# Nanobody variants against a MerR-family transcriptional regulator

The target was a putative bacterial transcriptional regulator of the MerR family.

Target sequence: MRLSSDEYMQISDLAKALHITTRTIRLYEQMGLVEPPKRTEGGIRVYENSDIKRFKFVLKLKALGLSLQEMKELAELYTREQLPEKIMPRLIELLDSHLNNIRKRTAQLQSLEKDIAEYKQKILDYYNLSS

Starting nanobody, numbered sequentially along the chain: EVQLVESGGGLVQPGRSLTLSCAASGFTVSRAYMGWYRQAPGKQRELVAAIIGGFTKYADSVKGRFTISRDNAKNSIYLQMNSLRPEDTALYYCALVDFYDALVDPNPDFYWGQGTQVTVSS

Predicted structure:
């Protein structure tokens, strides 16, 4: 019986709280994005409320498109440092890099869209067709 | 339990200065988003200044006149208000949010003080 007492929950409770699968939880542990879980004498994974917060942070980084290596770096800082001034400069730096990359890719996609539209129109014009 | 106690409000003439203080207990200010908000009669509460880590932010209406600062040893933040105007008249609130909750929750829980009144008489 899971105790919904103050201290521990099992992997299915954590998965429900995070709106993800137990498979995803195990994968993140295997990838080193979170610390290995505590276990009961019988080997059952147990989690604390602080684990929910740590997973939410990592899931947010994933949703923002950070690489596995970037996620591991920030998750390590999260675990070792609790002060915003220790993690915020690196987080901001990585987010700025991703914004710059997104802006570059957006410009490239816009240029490609124009190229494709022009080529399509040349083909239609050559065969005296209309779209 | 997180508690925030503002002080330093009062009645001042336009062009004068005032320093507001907010003492926190139950949470370490260095681990928090901390801010000063104000609410004038009949208006919505608005952000005046905020501090988190080494970063600060100010409302456009107070830039260059107001300065937020943090004293970790006293677990307090301050708002230095210079060149006060009648439009600055409001009830000023101190606010605190756990930094990591703010990173992951689009609507994190704010802790608020009771407020300190600033009145700038014209």
């Amino acid at each position: 019986m899971r105790l919904s007492s103050d201290e521990y929950m099992q992997i299915s409770d954590l998965a429900k709280a995070l709106h993800i699968t137990t498979r995803t939880i195990r994968l993140y542990e295997q990838m080193g994005l979170v610390e290995p879980p505590k276990r009961t004498e019988g080997g059952i994974r147990v989690y604390e409320n602080s684990d929910i917060k740590r997973f939410k942070f990592v899931l947010k980084l994933k949703a923002l498109g950070l690489s596995l290596q970037e996620m591991k770096e920030l998750a390590e800082l999260y675990t070792r440092e609790q002060l915003p001034e220790k993690i915020m400069p690196r987080l901001i730096e990585l987010l700025d890099s991703h914004l710059n990359n997104i802006r570059k890719r957006t410009a490239q996609l816009q240029s490609l869209e124009k190229d494709i539209a022009e080529y399509k129109q040349k083909i239609l014009d050559y065969y005296n067709l209309s779209s | 339990e997180v508690q925030l106690v503002e002080s330093g409000g009062g009645l001042v003439q336009p062009g004068r200065s005032l320093t507001l203080s907010c003492a926190a207990s139950g949470f370490t200010v260095s681990r928090a988003y901390m801010g000063w908000y104000r609410q004038a009669p009949g208006k919505q509460r608005e952000l005046v200044a905020a501090i988190i880590g080494g970063f600060t932010k100010y409302a456009d209406s107070v830039k260059g006149r107001f300065t937020i600062s943090r004293d970790n040893a006293k677990n307090s933040i301050y708002l230095q208000m210079n060149s006060l105007r009648p439009e600055d008249t409001a009830l000023y609130y101190c606010a605190l949010v756990d930094f990591y909750d703010a990173l992951v929750d689009p609507n994190p829980d704010f802790y608020w003080g009771q407020g300190t009144q600033v009145t700038v008489s014209s």

All structures and binding changes described here were predicted computationally, and none was measured.

## Round 1: L103K

The starting nanobody served as the first reference. L103K replaced a CDR3 leucine that lay against target F57. Predicted binding by the variant trailed far behind that of the reference, which was retained. The complex could not be modelled reliably, possibly because a charged side chain was a poor partner for the aromatic ring.

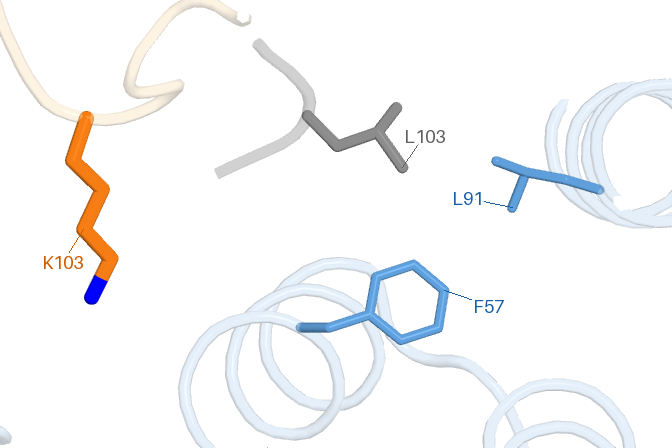
L103K superimposed on the reference pose, with the old side chain in gray, the new one in orange, and target F57 and L91 in blue. In every panel, a dashed line is a polar contact in that particular model; the text goes by what most predictions agree on, which may be fewer bonds.

## Round 2: F99N

F99N changed a CDR3 phenylalanine that contacted target P84, I87 and M88. In the model, the variant looked like a much worse binder than the reference and was set aside. No dependable binding mode emerged. A small, polar asparagine probably could not cover this nonpolar helical patch.

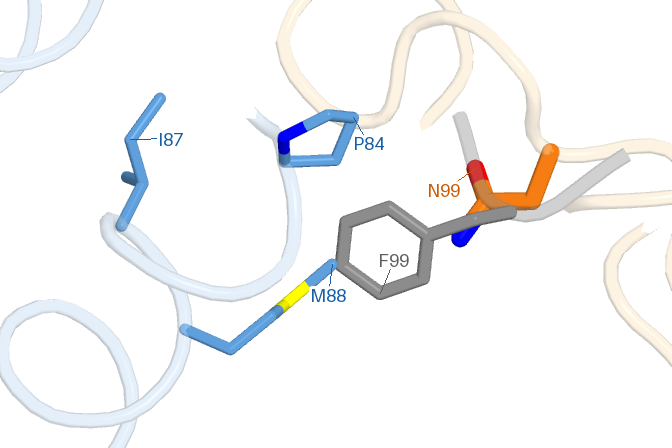
F99N beside target P84, I87 and M88.

## Round 3: G53T and F55M

Both mutations lay in CDR2, where G53 grazed target P84, E85 and M88, and F55 rested on target M88 and I92. The computed verdict was an equivalent binder, and the reference stood. T53 made fuller contact with the residues the glycine had grazed, while M55 kept the partners of the phenylalanine. Methionine appeared to be an adequate nonpolar substitute, although opposing effects of the two mutations could not be excluded.

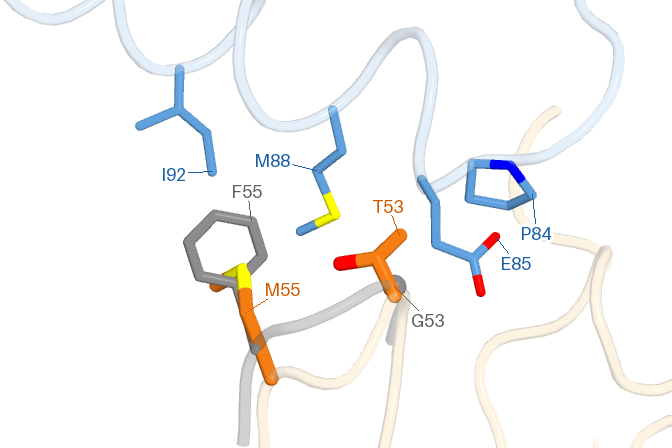
G53T and F55M with target P84, E85, M88 and I92.

## Round 4: R31Y and V104D

R31Y replaced a CDR1 arginine hydrogen-bonded to target Q82, and V104D replaced a CDR3 valine touching target K56 and F57. The pair was a large predicted loss for binding and was dropped. The variant could not be placed on the target with confidence. Either loss of the hydrogen bond or a carboxylate beside target F57 might have been responsible.

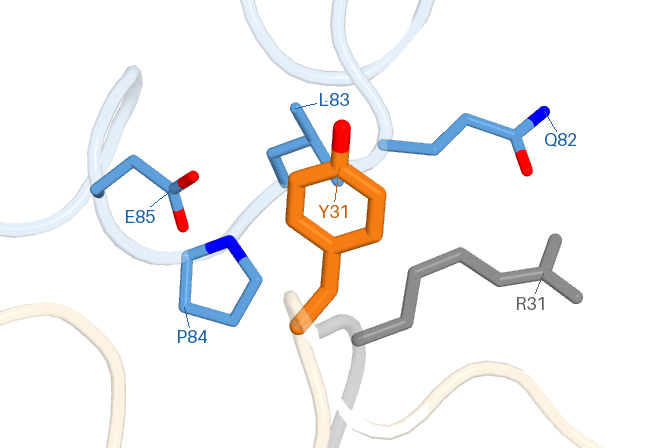
R31Y superimposed on the reference pose, near target Q82, L83, P84 and E85.

## Round 5: F99W

F99W enlarged the CDR3 ring that sat against target P84, I87 and M88. Modelled binding resembled that of the reference, so F99 was kept. W99 touched the same residues. Elsewhere, binder R31 gained a hydrogen bond to the backbone of target Q82, and binder Y100 lost contact with target I87. Together with F99N, this suggested that the patch needed a large nonpolar side chain but gained nothing from a second ring.

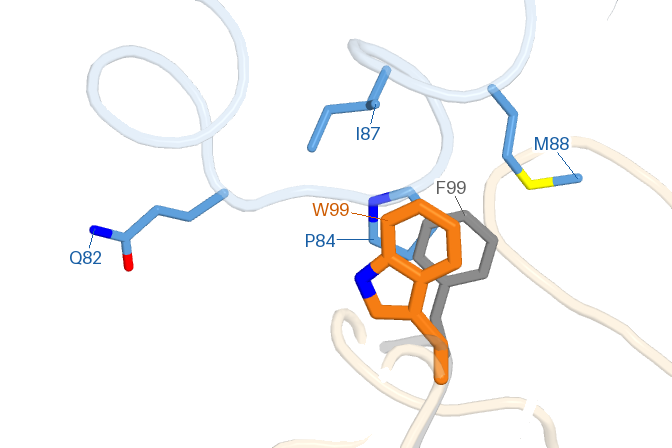
F99W with target Q82, P84, I87 and M88.

## Round 6: Y100F

Y100F removed the hydroxyl from a CDR3 tyrosine that contacted target Y78 and I87. The variant looked like a better binder in the prediction and became the reference. F100 formed a backbone hydrogen bond to target Y78 and nestled among Y78, Q82, L83, P84 and I87. Binder F55 also reached target P89, and binder L103 reached target Y78. Without a hydroxyl that is costly to bury, the ring may have settled more closely against the target.

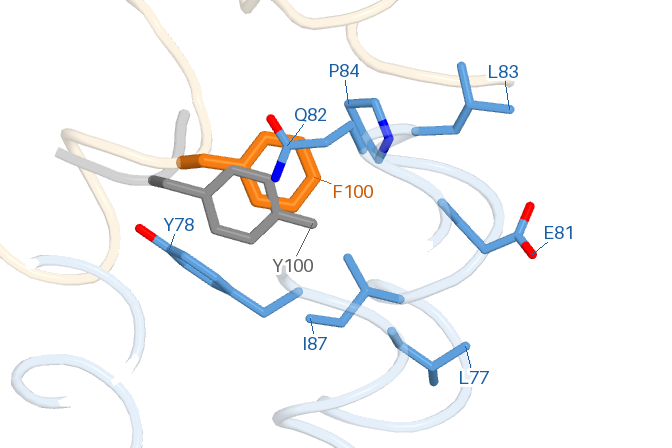
Y100F among target Y78, Q82, L83, P84 and I87.

## Round 7: D101E and V104I

Each mutation lengthened a CDR3 side chain: D101 formed a salt bridge with target K53, and V104 touched target K56 and F57. The predicted verdict was an impaired binder, and neither mutation was kept. E101 and I104 preserved those contacts, but binder F100 lost its hydrogen bond to target Y78 and its contacts with Q82 and L83. The added bulk may have shifted the loop. New interactions, including a salt bridge from binder R70 to target E85, apparently did not compensate.

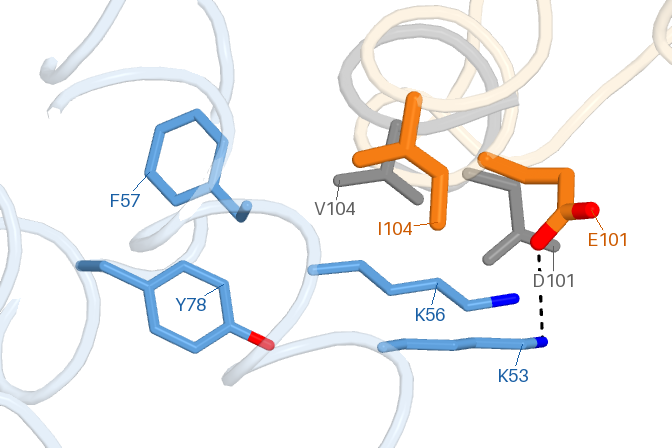
D101E and V104I with target K53, K56, F57 and Y78.

## Round 8: S30W and F55M

S30W altered a CDR1 serine at the fringe of target L83, P84 and E85, while F55M replaced the CDR2 ring lying on target M88 and P89. The combination was computed to be binding-neutral and was not adopted. W30 remained as peripheral as the serine, and M55 contacted only target M88. Both sites seemed to tolerate these changes in shape.

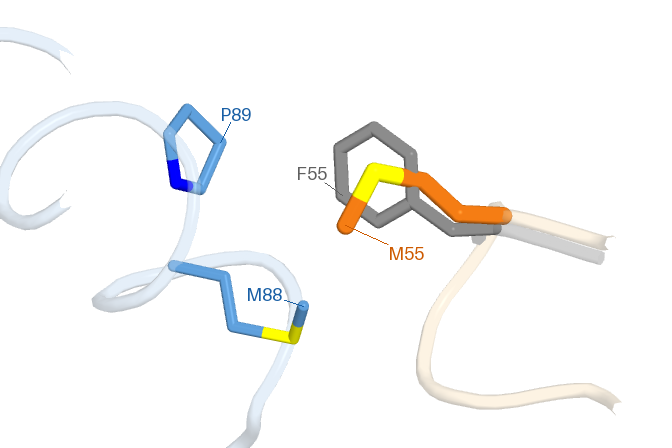
F55M beside target M88 and P89.

## Round 9: S30R and F100L

S30R changed the same peripheral serine, and F100L replaced the CDR3 ring that contacted target Y78, Q82, L83, P84 and I87. Predicted binding surpassed that of the reference, and both mutations were carried forward. R30 lay against target L83 and formed a salt bridge with E85. L100 touched target K53, F57 and Y78, without the earlier backbone hydrogen bond. Binder D98 gained a salt bridge to target K53, and binder F99 exchanged target M88 for Y78. The benefit could have come from the new charge pairs, the repacked CDR3 or both.

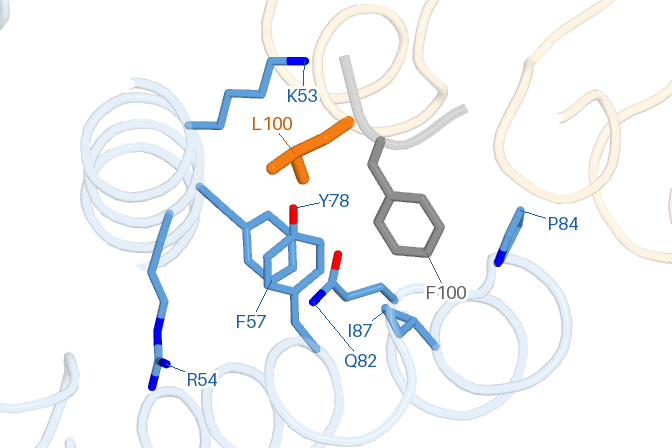
F100L with target K53, F57, Y78, Q82, P84 and I87.

## Round 10: F99T

F99T replaced the CDR3 phenylalanine, which now contacted target Y78, Q82, P84 and I87. The modelled variant looked like a far worse binder than the reference and was discarded. Its position on the target was uncertain. Like asparagine, threonine was probably too small and polar to stand in for an aromatic ring.

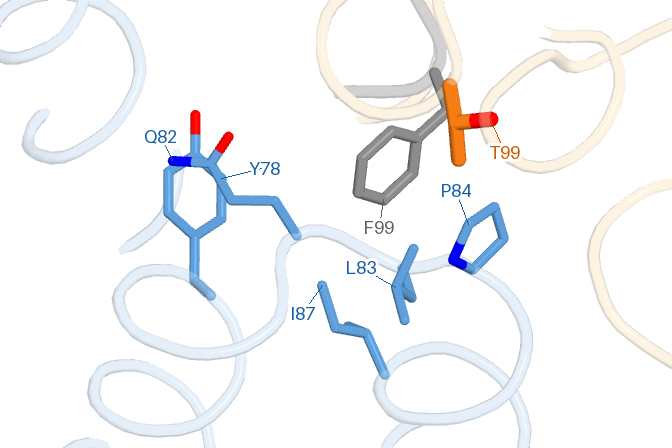
F99T near target Y78, Q82, L83, P84 and I87.

## Round 11: R31Q and F55P

R31Q shortened the CDR1 residue hydrogen-bonded to target Q82, and F55P removed the CDR2 ring from target M88 and I92. The computed verdict was a severely impaired binder, leaving the reference unchanged. No reliable complex was obtained. Proline may have distorted CDR2 in a way that methionine had not, but loss of the arginine could also have contributed.

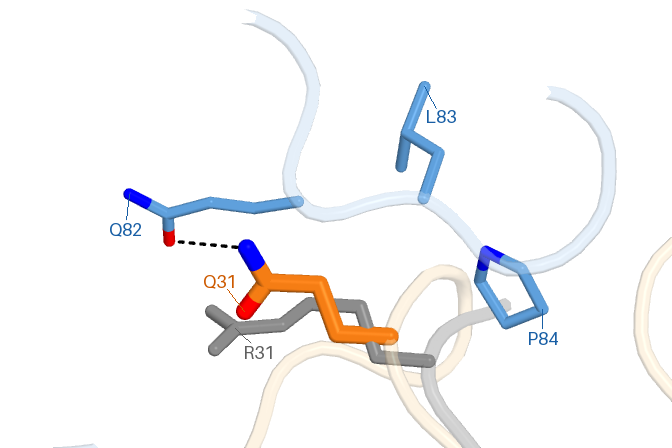
R31Q beside target Q82, L83 and P84.

## Round 12: D98P and L100N

In CDR3, D98P removed an aspartate paired with target K53, and L100N replaced the leucine touching target K53, F57 and Y78. Together they were a large loss for predicted binding and were not retained. The model gave no trustworthy arrangement of the chains. A missing salt bridge, a constrained backbone and a polar amide between aromatic residues were all plausible causes.

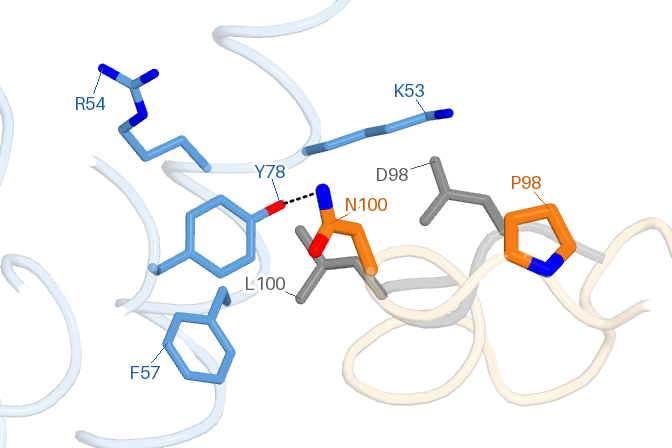
D98P and L100N with target K53, R54, F57 and Y78.

## Round 13: L100Y

L100Y restored the starting tyrosine in place of the CDR3 leucine that contacted target K53, F57 and Y78. Computed binding trailed that of the reference, so the leucine stayed. Y100 held on to target Y78 alone, and binder F99 moved from target Y78 back to M88. As in round 6, the comparison suggested that this site preferred a wholly nonpolar side chain.

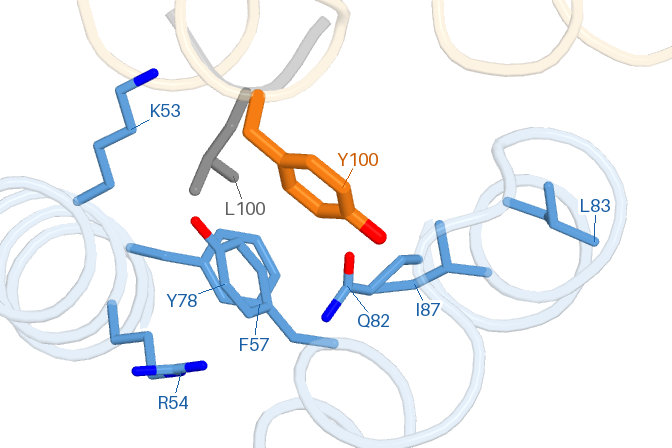
L100Y with target K53, F57, Y78 and neighboring residues.

## Round 14: V104K

V104K replaced the CDR3 valine lying against target K56, F57 and K60. By prediction, the variant looked like a much poorer binder than the reference and was rejected. Its contacts could not be assigned with confidence. A long, positively charged side chain was likely to be both crowded and repelled beside the target lysines.

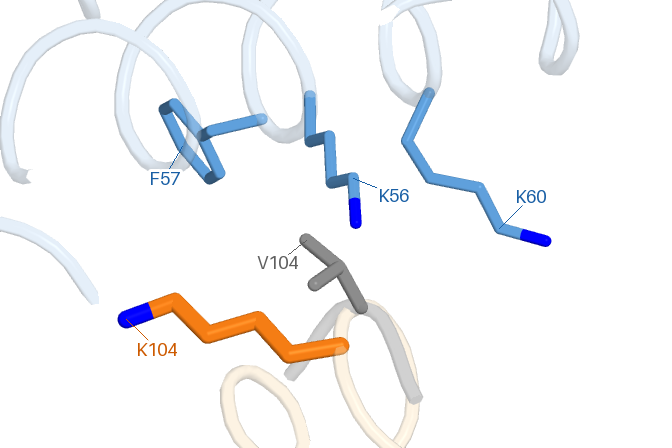
V104K beside target K56, F57 and K60.

## Round 15: R30W and V104T

R30W replaced the CDR1 arginine that touched target L83 and paired with E85. V104T introduced a hydroxyl where the CDR3 valine met target K56, F57 and K60. The predicted verdict was an improved binder, which became the reference. W30 made only glancing contact, and T104 retained only target K56. Binder D109 gained a backbone hydrogen bond to target R2, and binder F99 and L103 reached target L83 and M88, respectively, while binder F55 lost target I92. Contacts at the mutated sites did not explain the gain, which may have reflected a repositioned CDR3.

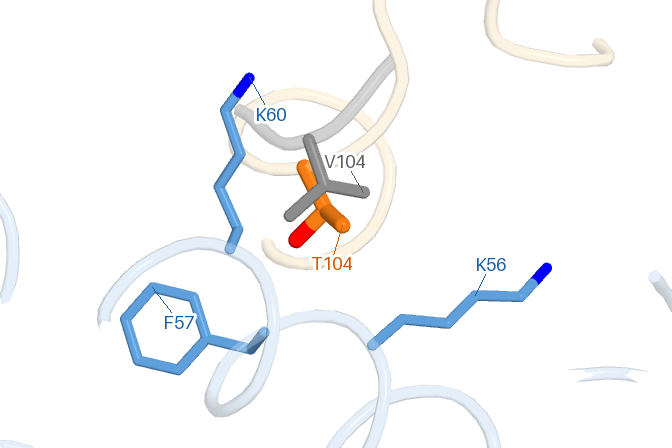
V104T beside target K56, F57 and K60.

## Round 16: L103V

L103V shortened the CDR3 leucine that now rested on target M88. The mutation was a modelled loss for binding and was not kept. V103 touched target F57 instead. Despite some new contacts elsewhere, binder F99 lost target Q82 and L83, and binder I52 lost target P84. With L103K, this implied that both the reach and the nonpolar character of leucine mattered.

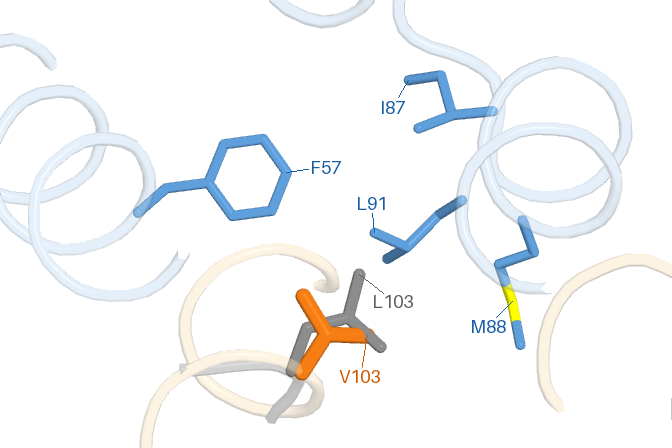
L103V with target F57, I87, M88 and L91.

## Round 17: D109E

D109E extended a CDR3 aspartate that engaged target R2 through a salt bridge, a backbone hydrogen bond and close packing. Predicted binding fell far short of that of the reference, which was retained. E109 made no persistent contact with the target. Binder F99 lost target Y78, Q82 and L83 while gaining M88, and binder L103 and T104 gained target F57. Because the charge was unchanged, the interaction with target R2 probably depended on side-chain length.

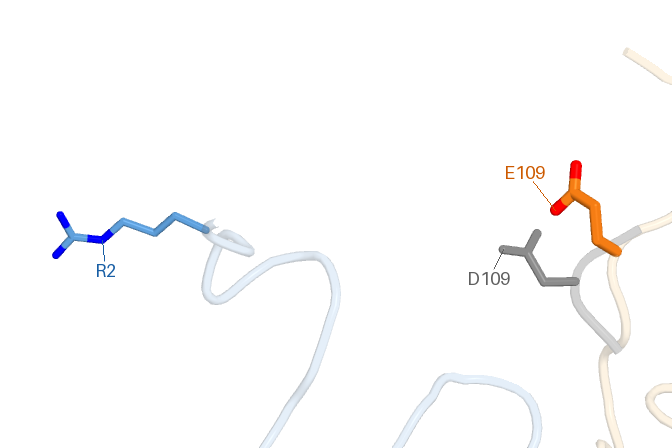
D109E with target R2.

## Round 18: D98I and L100F

D98I replaced the CDR3 aspartate paired with target K53, and L100F enlarged the leucine touching target K53, F57 and Y78. In the model, the variant looked like a far worse binder than the reference and was not adopted. No well-defined complex emerged. Phenylalanine had been accommodated at position 100 in round 6, so loss of the aspartate was the likelier cause, although neither mutation was tested alone in this background.

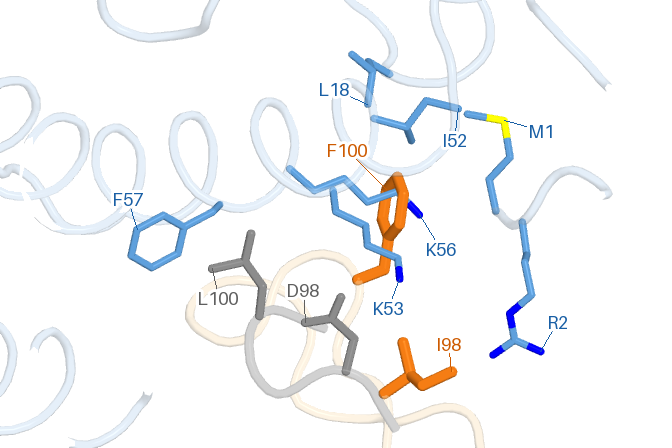
D98I and L100F superimposed on the reference pose, near target R2, K53, K56 and F57.

## Final design and interface preferences

The best design was the round 15 variant, which differed from the start by S30W, Y100L and V104T. It was predicted to bind far better than the starting nanobody, and its interface was modelled with moderate confidence.

Final nanobody: EVQLVESGGGLVQPGRSLTLSCAASGFTVWRAYMGWYRQAPGKQRELVAAIIGGFTKYADSVKGRFTISRDNAKNSIYLQMNSLRPEDTALYYCALVDFLDALTDPNPDFYWGQGTQVTVSS

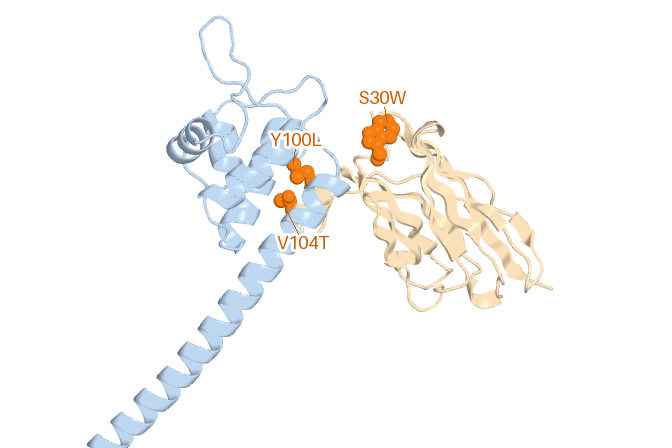
The final complex, with the target in pale blue, the binder in pale orange and the side chains that differ from the start as orange spheres.

The predictions favored an interface carried mainly by CDR3, with a nonpolar center. They called for an aromatic residue at binder position 99, against target Y78, Q82, L83, P84 and I87. At binder position 100, leucine and phenylalanine each outranked tyrosine, and at 103 leucine outranked valine and lysine. Binder I52 and F55 extended the nonpolar contact around target M88, while binder R31 lay against target Q82.

Around this center, the favored design placed short acidic side chains opposite basic ones: binder D98 and D101 at target K53, and binder D109 at target R2. Only at 109 was the preference for aspartate tested in isolation. Binder position 104 suited a small, uncharged valine or threonine, whereas position 30 accepted varied side chains.

The predictions argued against small polar residues at binder position 99, lysine at 103 or 104, and glutamate at 109. Less certainly, because the evidence came from paired mutations, they also argued against replacing binder R31 or D98, placing proline at 55 or aspartate at 104, and enlarging 101 and 104 together.